# Side-chain swaps in a minibinder against a VWA-like domain

Target, a VWA-like domain-containing protein from a Gammaproteobacteria bacterium: MIVAVDTSGSISETEIEQFISEIDAIKSLLRARITLLACDAGLAPDCPWVFESWDEFRLPGNIIGGGGTRFTPVFDWADMQDSAPDLLVYFTDADGPFPQQMPQYPVLWLVKGKTAVPWGQRVQLN

Starting minibinder, 64 residues: QEPSPNMTPEERKAFFEKYGSEDDYLDALEEARRAARRRNGRSYSPRSIHILAKIREIRRQRRQ

The target site combined a helical face (E22, A25, I26, L29, L30), largely hydrophobic strand residues (L87, L108, L110, V123) and loops carrying D86, P106 and L125. The binder met it mainly with helix 3, assisted by helix 2 and the intervening loop. None of these binders was made or assayed; all structures and binding effects were computed.

Each step altered the parent sequence, meaning the best design up to that point. Swaps always refer to binder residues.

## 1. S48P/I58H/R59E

In helix 3, S48 grazed target E22 and I26, I58 lay against L87, P106, L108 and Q121, and R59 hydrogen-bonded to the L30 backbone. The variant was predicted to bind worse and was dropped. It could not be placed reliably, perhaps because proline disturbed the helix or histidine suited the hydrophobic patch poorly.

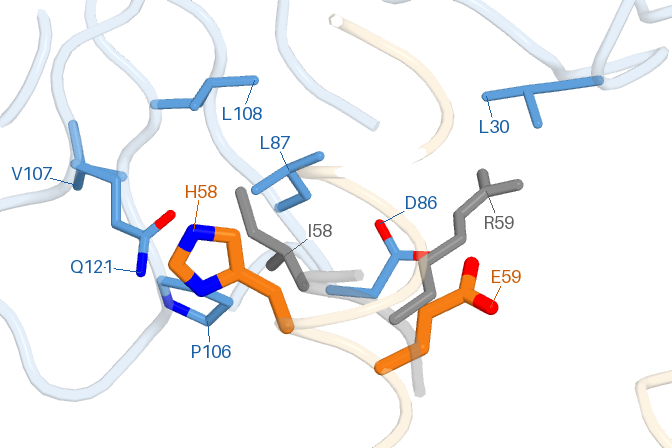
I58H and R59E near target L30, L87, P106 and L108, with old side chains gray, new ones orange and target residues blue. Dashes in these pictures mark polar contacts in a single prediction; the text goes by what most predictions agree on, which may be fewer bonds.

## 2. E31S/R62M

Binder E31, in helix 2, rested on target L29, and R62, in helix 3, on P106. Predicted binding was essentially unchanged, so the parent stayed. Serine only brushed L29, but binder L52 now reached it and methionine retained P106, suggesting that neither original charge was essential.

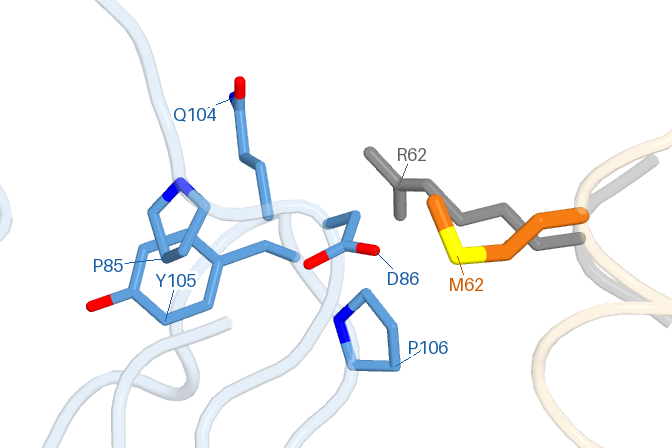
R62M beside target D86 and P106.

## 3. S48R/K54F

S48 sat lightly against the target helix, while K54 lay across target L108 and V123. The pair was expected to hurt and was discarded. No dependable complex emerged; arginine may have been too large, or phenylalanine too rigid to replace lysine's flexible chain.

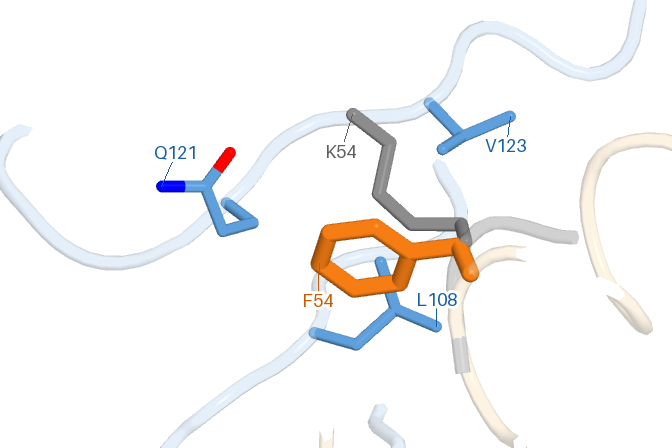
K54F beside target L108, Q121 and V123.

## 4. R47H/I55L

R47, early in helix 3, formed a salt bridge with target E22 and hydrogen-bonded to the L125 backbone; I55 touched L30 and L87. These swaps were computed to be unfavorable and were not kept. The pose was uncertain, leaving open whether histidine's shorter reach or leucine's different branching mattered.

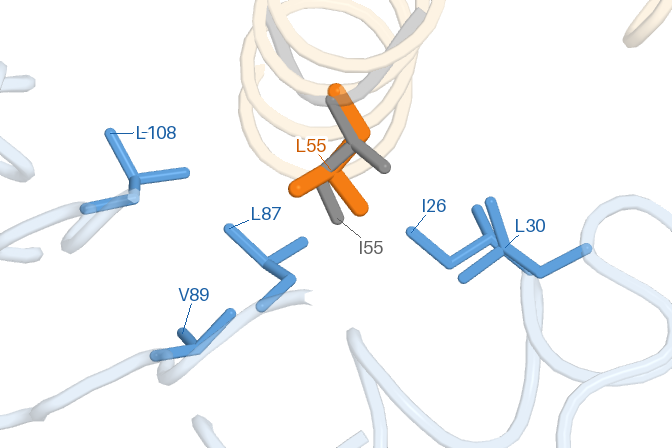
I55L among target I26, L30 and L87.

## 5. A32I/R47I

A32, in helix 2, skimmed target L29, and R47 held E22 and L125. The prediction was neutral, and the parent remained. I47 still touched both residues without the salt bridge, while I32 made only glancing contacts. New hydrogen bonds from binder S45 and S48 to E22 may have compensated.

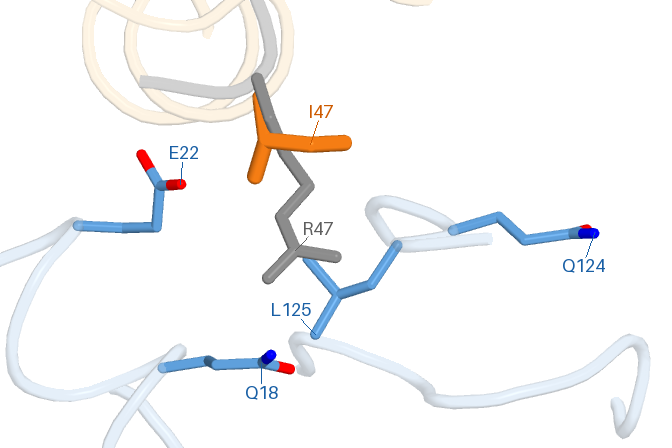
R47I beside target E22 and L125.

## 6. A35M/R59L

Helix 2's A35 contacted target L29, and R59 bonded to the L30 backbone. No appreciable effect on binding was predicted, and neither swap was adopted. Methionine kept L29 and leucine settled against D86, so the lost hydrogen bond appeared dispensable.

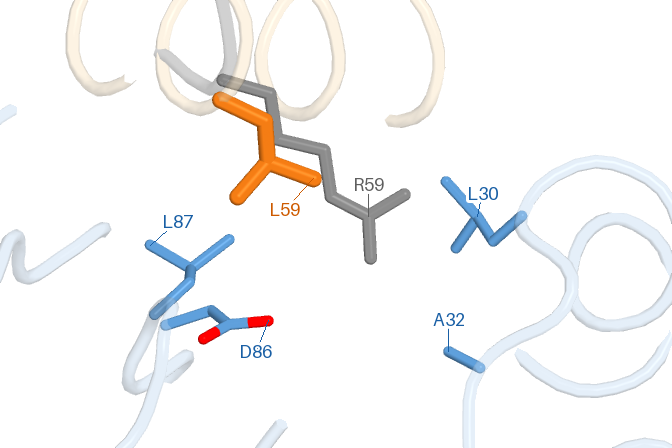
R59L near target L30, D86 and L87.

## 7. R47Q/S48A/R62Q

R47 and S48 both faced target E22, and R62 met P106. The variant was predicted to bind about as well as the parent, which was retained. Its placement was unreliable, however, making this weak evidence of tolerance.

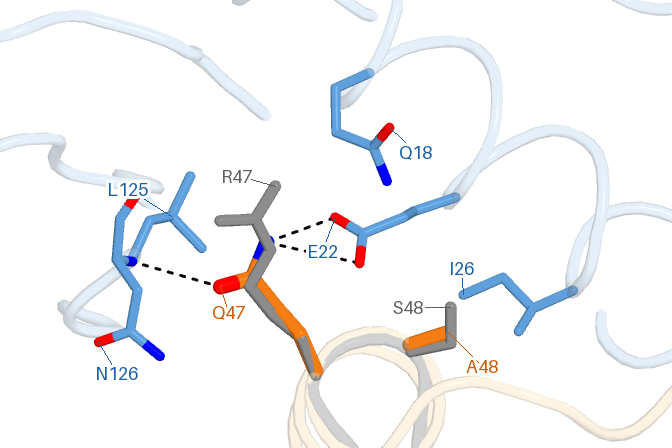
R47Q and S48A near target E22, I26 and L125.

## 8. R59H/R62K

These late helix 3 arginines touched the target's L30 backbone and P106, respectively. Replacing them was expected neither to help nor to hurt, and the parent stood. Histidine made little contact, but lysine kept P106 and bonded to the D86 backbone, while binder R56 bonded to the L29 backbone, possibly balancing the loss.

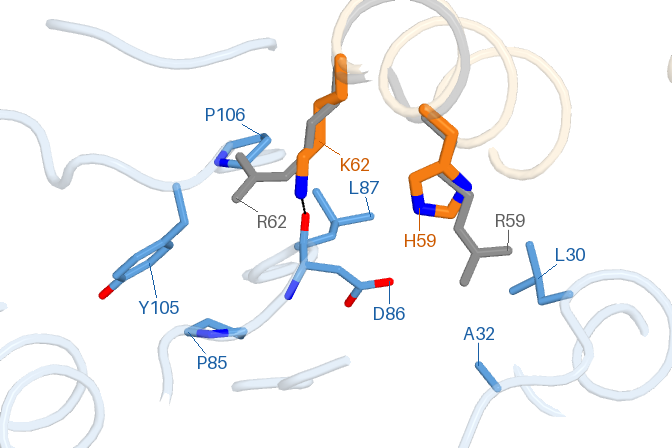
R62K and R59H near target L30, D86 and P106.

## 9. P3L/S43P

Binder P3 and S43 both lay in loops, without lasting target contacts. The variant was predicted to bind better and became the parent sequence. Neither new residue engaged the target, so contacts did not explain the gain. Proline might have stiffened the loop before helix 3, but the swaps were never separated.

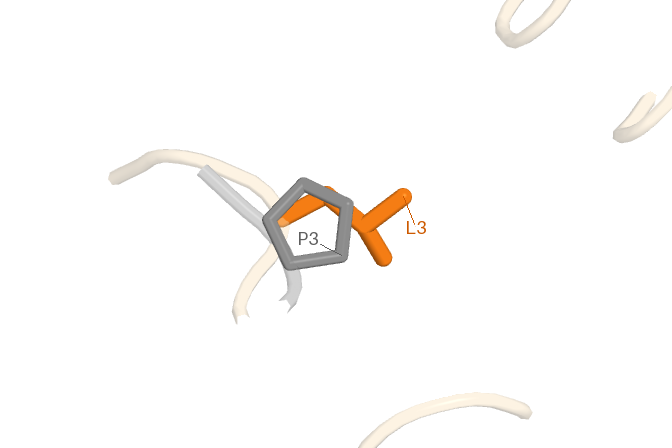
P3L, with no target residue close enough to draw.

## 10. R47Y/R62Y

R47 retained its salt bridge to target E22, and R62 now touched D86 as well as P106. The tyrosines were computed to make little difference and were not kept. Y47 lay against E22 and L125, and Y62 against P106; ring contacts perhaps offset the lost polar bonds.

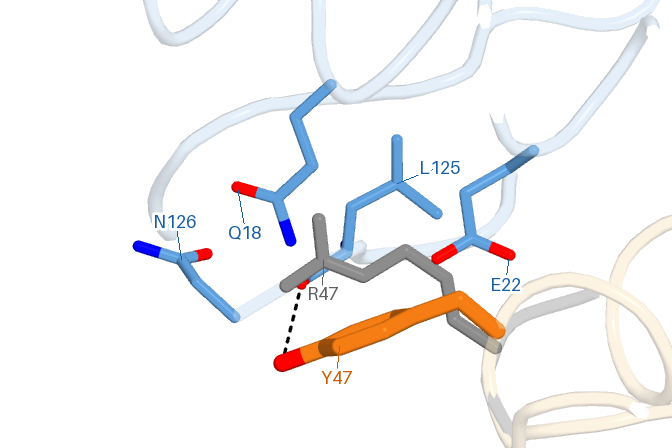
R47Y beside target E22 and L125.

## 11. R47Y/I51Y/L52W

Alongside R47 at target E22, binder I51 nestled among I23, I26, L110 and L125, and L52 covered L29 and L30. Predicted binding was far worse, and the variant was rejected. No credible pose was found. Because R47Y had just been tolerated, crowding by the rings at 51 or 52 seemed the likelier cause.

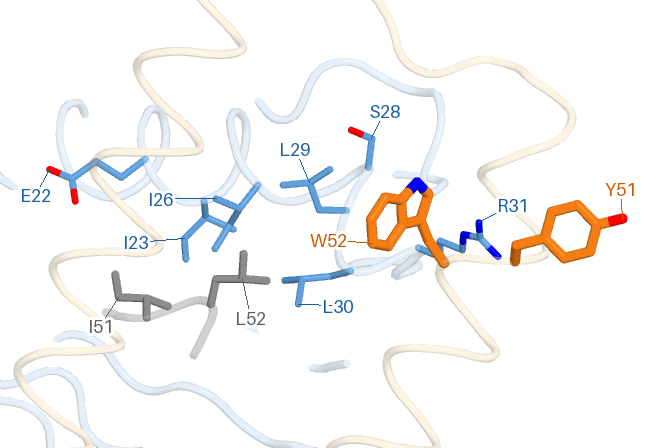
I51Y and L52W near target I26, L29 and L30, with the variant laid onto the earlier design's pose.

## 12. A32G/R47Q/R59Q

A32 grazed target L29, R47 paired with E22, and R59 contacted L30. The combination was expected to hurt and was set aside. Glutamine 47 hydrogen-bonded to E22 and the N126 backbone, but G32 and Q59 lost touch with the target. Those losses, or glycine loosening helix 2, could have been responsible.

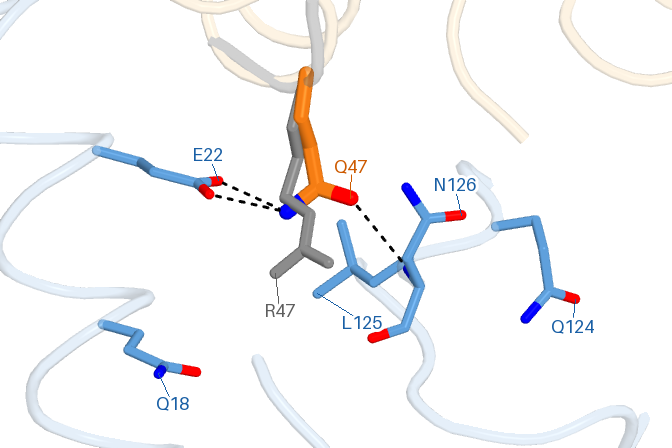
R47Q near target E22, L125 and N126.

## 13. E31Y/L52A/R62K

Binder E31 touched target L29, L52 touched L29 and L30, and R62 lay against D86 and P106. This variant was predicted to bind far better and became the parent sequence. Tyrosine covered both leucines, alanine still reached them, and lysine stayed against D86 and P106. Binder A32 gained contact with L29, and R38 bonded to the S28 and L29 backbones. A smaller residue at 52 may have let helix 2 and its new ring settle closer, although no swap was tested alone.

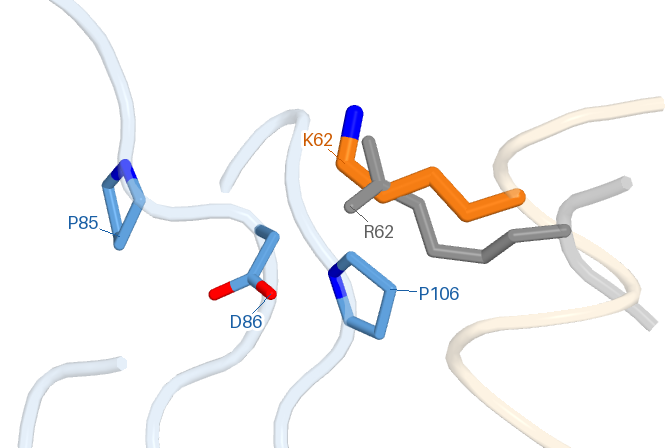
R62K beside target P85, D86 and P106.

## 14. S48Y/R59V

S48 now hydrogen-bonded to target E22, and R59 formed a salt bridge with D86. The swaps were computed to be strongly unfavorable and were discarded. The complex could not be modelled with certainty. Tyrosine plausibly overfilled serine's space, while valine could not pair with an acid.

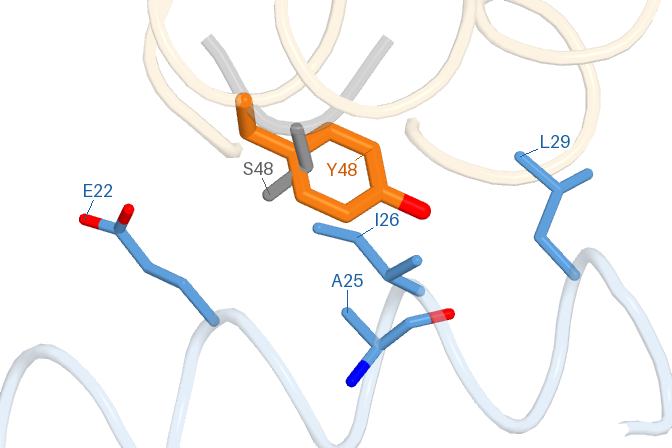
S48Y near target E22, A25, I26 and L29.

## 15. Y31P/R47Y

Y31 covered target L29 and L30, and R47 linked E22 with L125. Much worse binding was predicted, so the parent was kept. No trustworthy pose resulted. Given the tolerance of R47Y in step 10, suspicion fell on proline, which removed the ring and could distort helix 2.

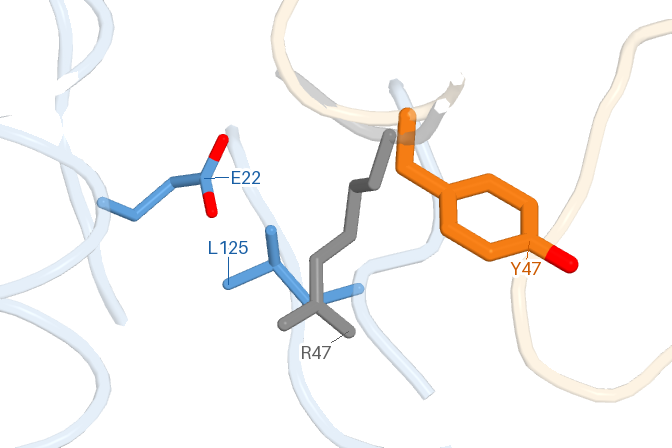
R47Y alongside target E22 and L125.

## 16. R47Q/K54E/I55T

R47 paired with target E22, K54 lay over L108 and V123 and bonded to Q121, and I55 contacted M1, L30 and L87. The set was expected to hurt badly and was dropped. Q47 still bonded to E22, but glutamate largely withdrew from the strands, and threonine put a hydroxyl among isoleucine's former partners. Poorer hydrophobic coverage was a likely cause, alongside lost helix 2 contacts with L29.

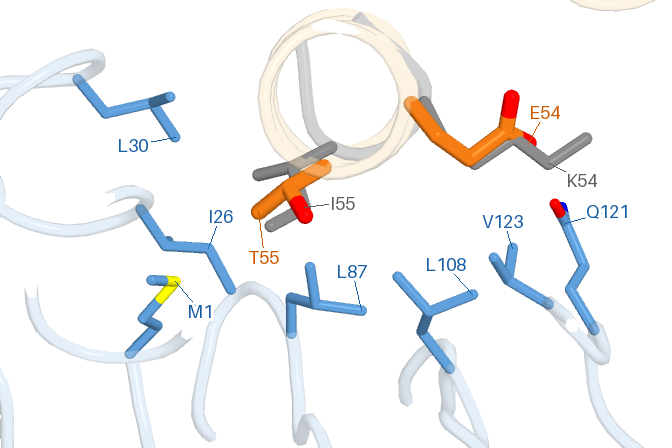
I55T and K54E near target L30, L87, L108 and Q121.

## 17. H50L/I51F/I58Y

Along helix 3, H50 touched target V123, I51 met E22, I26 and L110, and I58 spanned L87, P106, L108 and Q121. The variant was predicted to bind far worse and was not adopted. L50 lost contact, F51 additionally reached V123 and L125, and Y58 bonded to Q121 but left P106. Binder A32, R38 and Y44 lost interactions with L29, suggesting that the rings had shifted the binder.

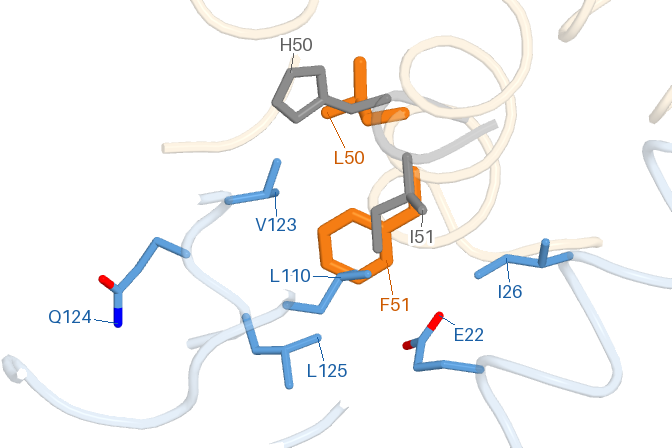
I51F and H50L near target I26, L110 and V123.

## 18. Y31E/R38A/K62R

Y31 lay on target L29 and L30, helix 2's R38 bonded to the S28 and L29 backbones, and K62 touched D86 and P106. The swaps were computed to be unfavorable, and the parent remained. R62 kept lysine's partners, and binder E31 formed a salt bridge with target R31 but lost L30, while A38 disengaged. The new charge pair apparently could not replace the ring and backbone bonds.

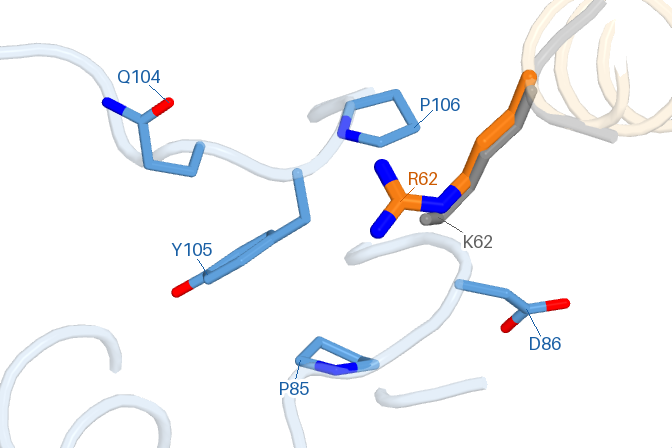
K62R beside target D86 and P106.

## What the predictions favored

The best design came from step 13, carried P3L/E31Y/S43P/L52A/R62K, and was predicted to bind far better than the start, with a confidently modelled interface.

Final sequence: QELSPNMTPEERKAFFEKYGSEDDYLDALEYARRAARRRNGRPYSPRSIHIAAKIREIRRQKRQ

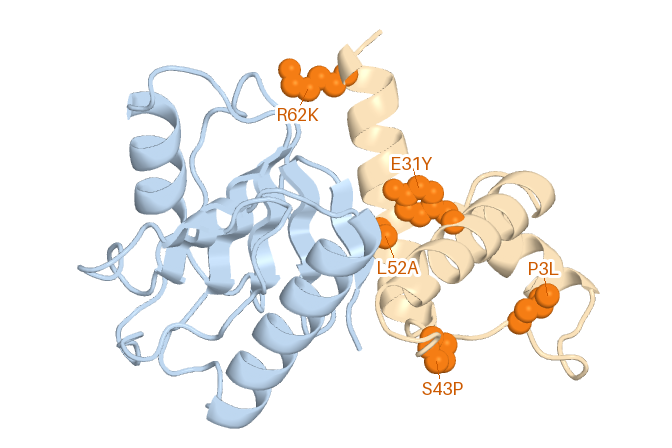
The final complex, with the target pale blue, the binder pale orange and side chains differing from the start as orange spheres.

The predictions favored isoleucines at binder 51, 55 and 58, covering target I26, L30, L87, L108 and L110, with lysine at 54 lying over the strands and bonding to Q121. Around target L29 and L30, they favored tyrosine at 31 together with alanine at 52, supported by hydrogen bonds from binder R38 and Y44. A small serine at 48 suited target E22. At the edges, binder R47 and R59 paired with target E22 and D86, although 47, 59 and 62 all tolerated some replacements. Proline at 43 arrived with leucine at 3 in an unexplained gain.

Since swaps always came in groups, the cautions applied to combinations. The predictions disfavored those placing bulk at 48, aromatic rings at 51, 52, 54 or 58, an acid at 54 with a polar residue at 55, or proline or glycine within the contacting helices.